The target is a VRR-NUC domain-containing protein from Sphingomonadaceae.

Target sequence: MTPLFHIDPPSVADAGDELSIQVGIRKALKARAPTVAFVAVPNGAQRTAWASIKAKQEGLASGFPDAIVLWSGGYAFPEIKNRTGTLSEQQHVWLNYLTKGDHPCGVFRSVATCLRWLAGLGAPIDLEGLA

Starting antibody Fv, numbered sequentially along each chain: VH: EVKLHQSGAELVNPGASVKISCKAPGYGSSATYIEWVKQRPGHGLEWIGEILPALGTTNYNEKFKDKATFTADTSSNTAYMQLSSLTSDDSAVYYCAKAAFLYWGQGTTVTVSS VL: DIELTQSPSSMYASLGERVTITCKASQDISNYLNWFQQKPGKSPKTLIYHTTELNDGVPSRFSGSGSGQDYSLIISSLEFEDMGIYYCLQNYSSVYTFGGGTKLELK

Every structure and binding outcome here is a computer prediction, not a measurement.

## Light-chain H50N

Q: What happens when asparagine replaces His50 in CDR-L2?

A: The modelled interaction gets weaker. His50 rests against the target's Met1, but the variant has no reliable pose to show what asparagine does instead. Histidine stays.

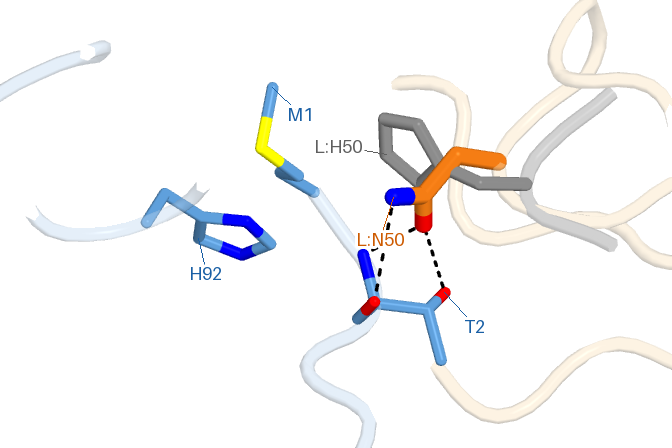
Light-chain H50N near target Met1 and Thr2, with the old side chain gray, the new one orange and target residues blue. Each close-up shows one of several predicted models, with close polar atoms joined by dashes; the discussion ignores those that don't recur across predictions.

## Heavy-chain A99G, light-chain Y49Q

Q: How do glycine in CDR-H3 and glutamine in the light-chain framework fare together?

A: They are predicted to impair binding. Ala99 only grazes target Leu4 and Thr99, while Tyr49 packs against Leu4. Losing that aromatic cover or loosening the loop could be responsible, but the new pose is uncertain.

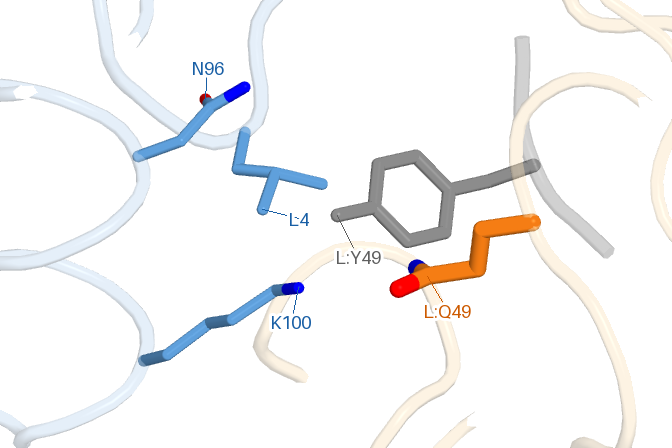
Light-chain Y49Q with target Leu4, Asn96 and Lys100.

## Heavy-chain Y27W

Q: What does a larger ring at Tyr27 in CDR-H1 do?

A: This design is less likely to bind, by the model. Tyr27 lies against target Gly74, Tyr75 and Pro104, and hydrogen-bonds to Tyr75's backbone. Tryptophan may be too bulky here, though the model cannot place the variant confidently.

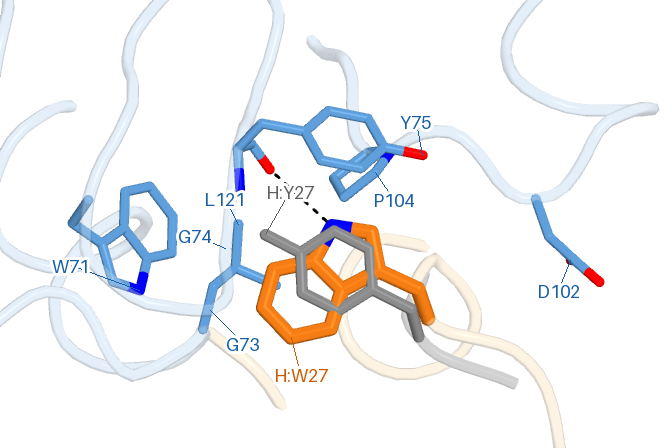
Heavy-chain Y27W with target Gly74, Tyr75 and Pro104.

## Light-chain Y32M

Q: Can methionine stand in for Tyr32 in CDR-L1?

A: The substitution is expected to reduce affinity. Tyr32 covers target Met1 and Thr2, and a flexible chain may support them less well than a flat ring. No dependable pose emerges.

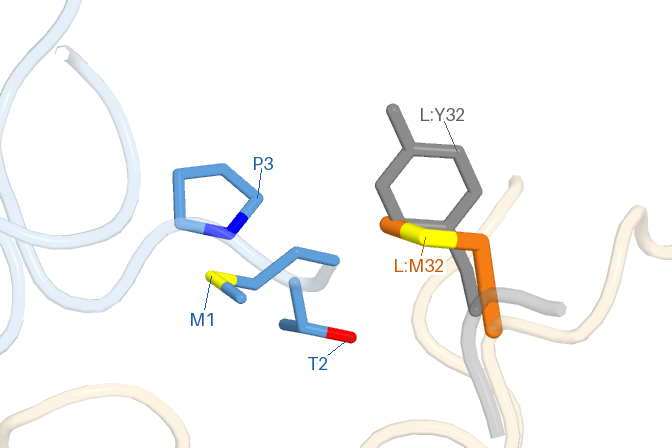
Light-chain Y32M with target Met1, Thr2 and Pro3.

## Heavy-chain L55F

Q: How does phenylalanine compare with Leu55 in CDR-H2?

A: Predicted binding weakens. Leu55 nestles among target His6 and the helix residues Thr113, Arg116 and Trp117. A rigid ring may crowd this spot, although the variant's geometry is unresolved.

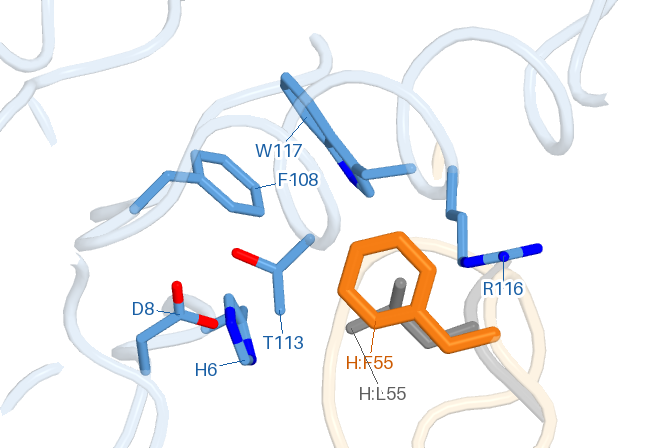
Heavy-chain L55F with target His6, Thr113, Arg116 and Trp117.

## Heavy-chain A100K

Q: What follows from putting lysine at Ala100 in CDR-H3?

A: The modelled interaction gets much stronger, and this design becomes the parent sequence. Both residues pack against target Leu4. Light-chain His50 gains contact with target Thr2, while light-chain Tyr32 loses Met1 and Thr2, and light-chain Asn91 loses its backbone hydrogen bond to Thr2. Lysine's long hydrocarbon stem may cover Leu4 better, but the contacts alone do not explain so large a gain.

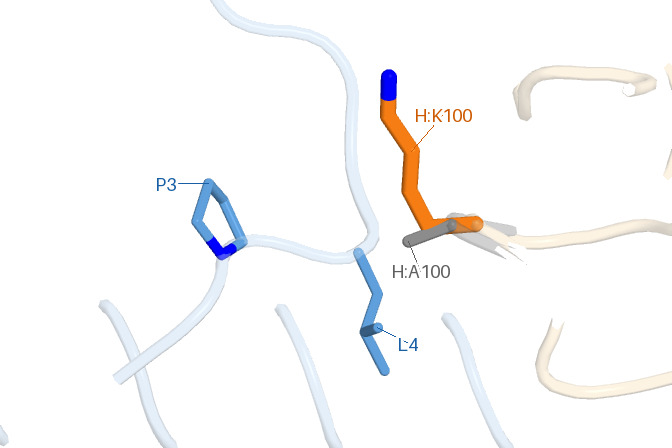
Heavy-chain A100K with target Pro3 and Leu4.

## Light-chain H50N with heavy-chain Lys100

Q: How does asparagine at position 50 fare in this parent sequence?

A: Here it is predicted to improve binding, and it is carried forward. Asn50 keeps histidine's packing against target Met1 and Thr2 and adds hydrogen bonds to Thr2, including to its backbone. Light-chain Tyr32 picks up target Met1 and Pro3, and heavy-chain Gly28 gains a backbone hydrogen bond to target Asp102, though light-chain Tyr49 loses target Lys100. Given the earlier result, heavy-chain Lys100 may position the target's N-terminus where the amide can reach it.

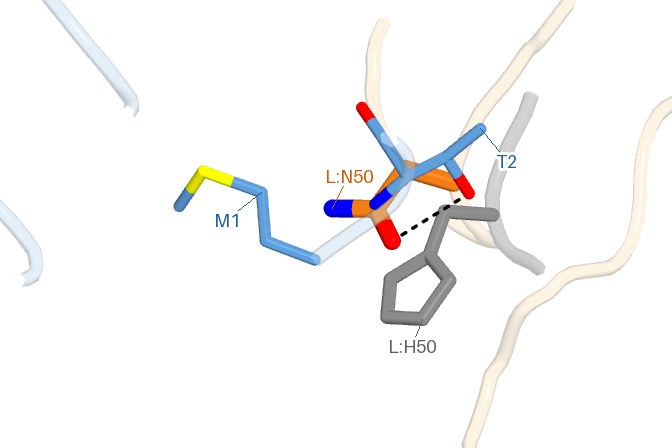
Light-chain H50N with target Met1 and Thr2.

## Light-chain N50L

Q: What if Asn50 becomes leucine, similar in size but nonpolar?

A: Affinity is expected to fall, so asparagine stays. Leucine still touches target Met1 and Thr2 but cannot make asparagine's hydrogen bonds, suggesting that these matter beyond packing. Heavy-chain Gly28 also loses a bond to target Asp102, and light-chain Tyr32 loses Met1.

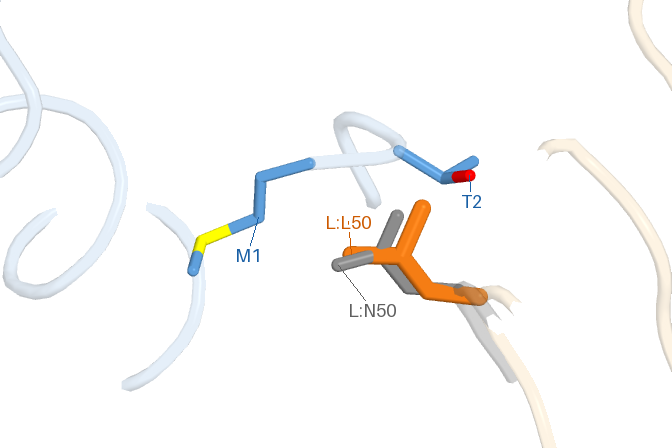
Light-chain N50L with target Met1 and Thr2.

## Heavy-chain Y27I/T32L

Q: How do two branched hydrophobic residues behave in CDR-H1?

A: By the model, this design is far less likely to bind. Isoleucine removes Tyr27's ring and hydroxyl, while leucine enlarges Thr32, which only brushes target Leu4 and Thr99. With two substitutions and no trustworthy pose, the cause remains open.

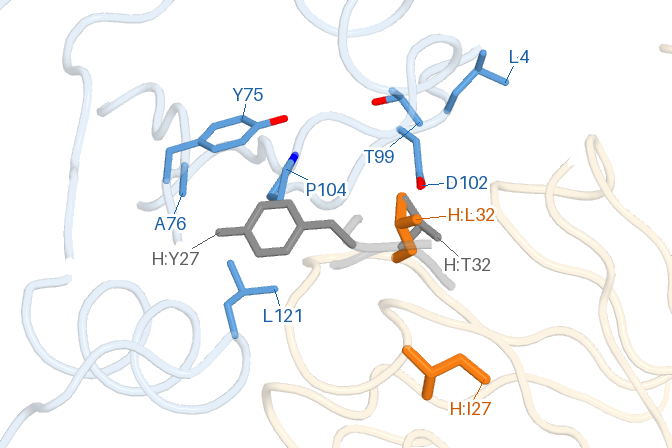
Heavy-chain Y27I/T32L laid onto the parent sequence's pose, with target Leu4, Tyr75, Thr99 and Pro104.

## Heavy-chain K100W

Q: What does tryptophan do in place of Lys100 in CDR-H3?

A: It is predicted to impair binding severely. The space beside target Leu4 may accept a slender chain but not a broad double ring, though the variant finds no convincing pose.

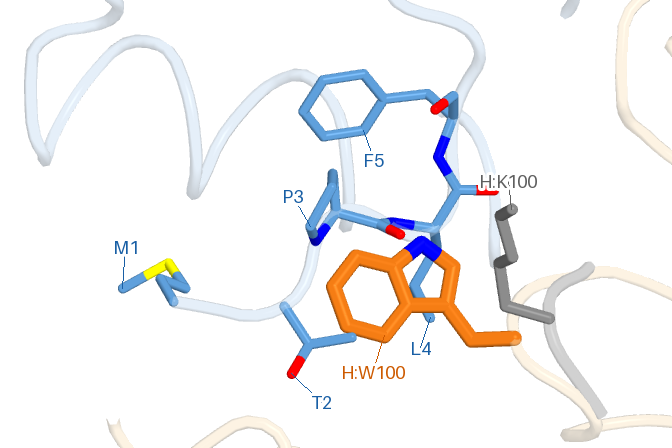
Heavy-chain K100W laid onto the parent sequence's pose, with target Thr2, Pro3 and Leu4.

## Heavy-chain K100L, light-chain N91L

Q: What about leucine in both CDR-H3 and CDR-L3?

A: The pair weakens the modelled interaction. Leu100 still packs against target Leu4, but Leu91 loses asparagine's faint contact with target Thr2. Heavy-chain Tyr33 loses its packing and hydrogen bond with target His6, and heavy-chain Gly28 a bond to target Asp102. Touching Leu4 seems insufficient, though neither substitution can be blamed alone.

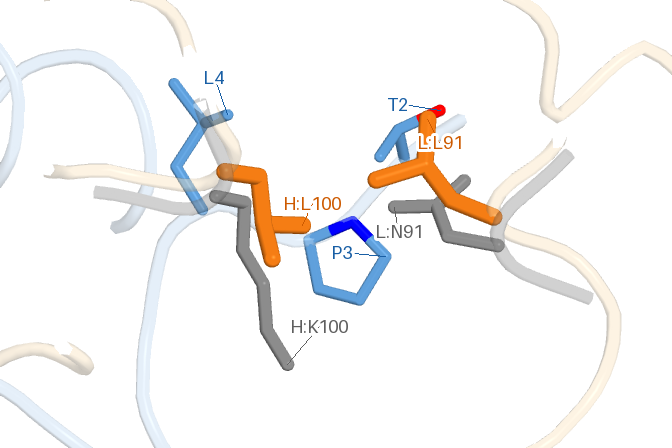
Heavy-chain K100L and light-chain N91L with target Thr2, Pro3 and Leu4.

## Heavy-chain L52I/A99D

Q: How does isoleucine in CDR-H2 combine with aspartate in CDR-H3?

A: Expected affinity drops sharply. Leu52 packs against target His6, and isoleucine branches differently, while aspartate may bury a charge near target Leu4. Either could hurt, and the pose is too uncertain to say.

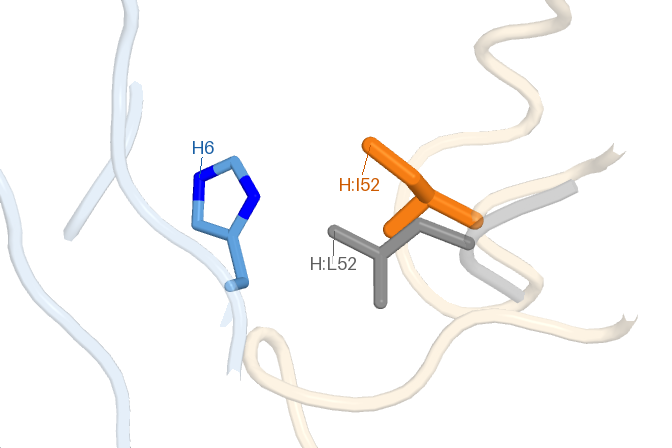
Heavy-chain L52I laid onto the parent sequence's pose, with target His6.

## Heavy-chain A54F/Y103N

Q: What comes of adding a ring in CDR-H2 and removing one in CDR-H3?

A: Binding becomes much less likely in the model, so the parent sequence stands. Ala54 sits against target Trp117, Gly120 and Leu121, whereas Tyr103 only skims target Lys100. Phenylalanine colliding with the helix is plausible, but no credible pose or single substitution confirms it.

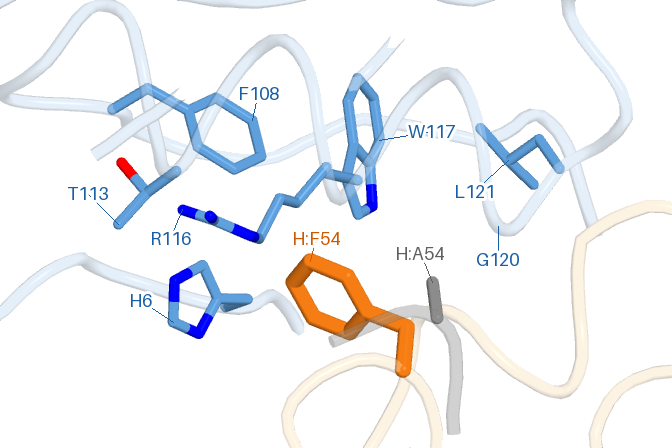
Heavy-chain A54F with target Trp117, Gly120 and Leu121.

## Heavy-chain Y27S/A99L

Q: What happens with serine in CDR-H1 and leucine in CDR-H3?

A: The pair is expected to enhance affinity and is kept. Ser27 gives up tyrosine's contacts with target Gly74, Tyr75 and Pro104 but retains the backbone hydrogen bond to Asp102. Leu99 lightly touches target Leu4, Thr99 and now Lys100.

Heavy-chain Ala31 gains a backbone hydrogen bond to target Trp117, heavy-chain Lys100 reaches target Thr2, and light-chain Tyr49 shifts from target Leu4 to Lys100. Heavy-chain Tyr33 loses target His6. The loops may settle more favorably, but neither substitution earns the credit alone.

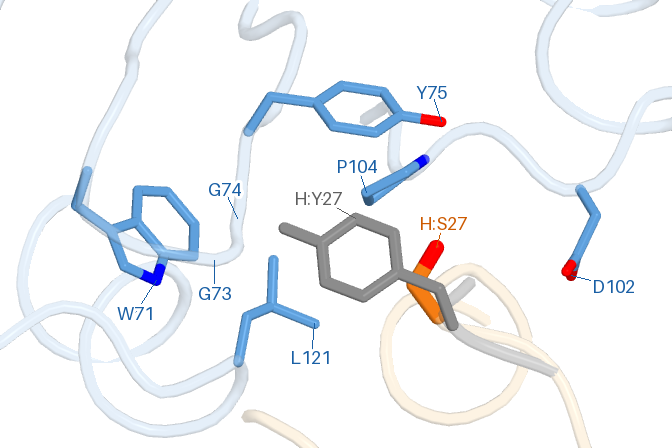
Heavy-chain Y27S with target Gly74, Tyr75, Asp102 and Pro104.

## The resulting design

The best design carries heavy-chain Y27S/A99L/A100K and light-chain H50N. It has a confidently modelled interface and is far more likely to bind than the start, by the model.

Final sequence: VH: EVKLHQSGAELVNPGASVKISCKAPGSGSSATYIEWVKQRPGHGLEWIGEILPALGTTNYNEKFKDKATFTADTSSNTAYMQLSSLTSDDSAVYYCAKLKFLYWGQGTTVTVSS VL: DIELTQSPSSMYASLGERVTITCKASQDISNYLNWFQQKPGKSPKTLIYNTTELNDGVPSRFSGSGSGQDYSLIISSLEFEDMGIYYCLQNYSSVYTFGGGTKLELK

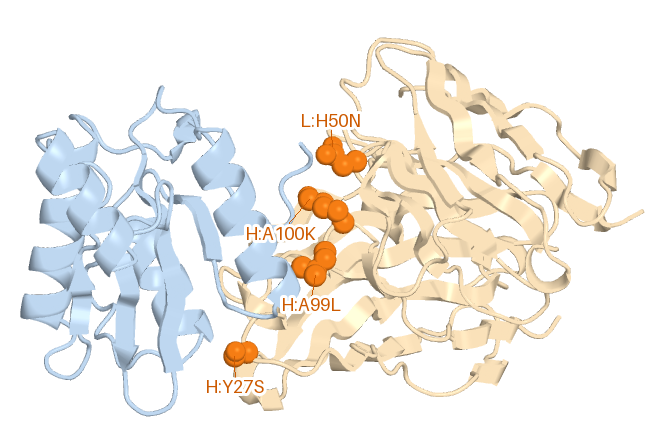
The final complex, with the target pale blue, the binder pale orange and side chains differing from the start as orange spheres.

## What the predictions favor

Along the target's N-terminus, from Met1 to Leu4, the predictions favor long, slender lysine at heavy-chain 100 and, alongside it, hydrogen-bonding asparagine at light-chain 50 and aromatic tyrosine at light-chain 32.

Against target His6 and the helix around Trp117, they favor retaining compact hydrophobic residues: heavy-chain Leu52, Ala54 and Leu55. Target Asp102 takes backbone hydrogen bonds from heavy-chain Ser27 and Gly28 and a salt bridge from heavy-chain Lys98, while target Lys100 pairs with light-chain Asp56. Neither salt bridge is tested by substitution, and Ser27 is supported only together with heavy-chain Leu99.

The predictions argue against tryptophan at heavy-chain 27 or 100, phenylalanine at heavy-chain 55 and possibly 54, methionine at light-chain 32, and leucine at light-chain 50.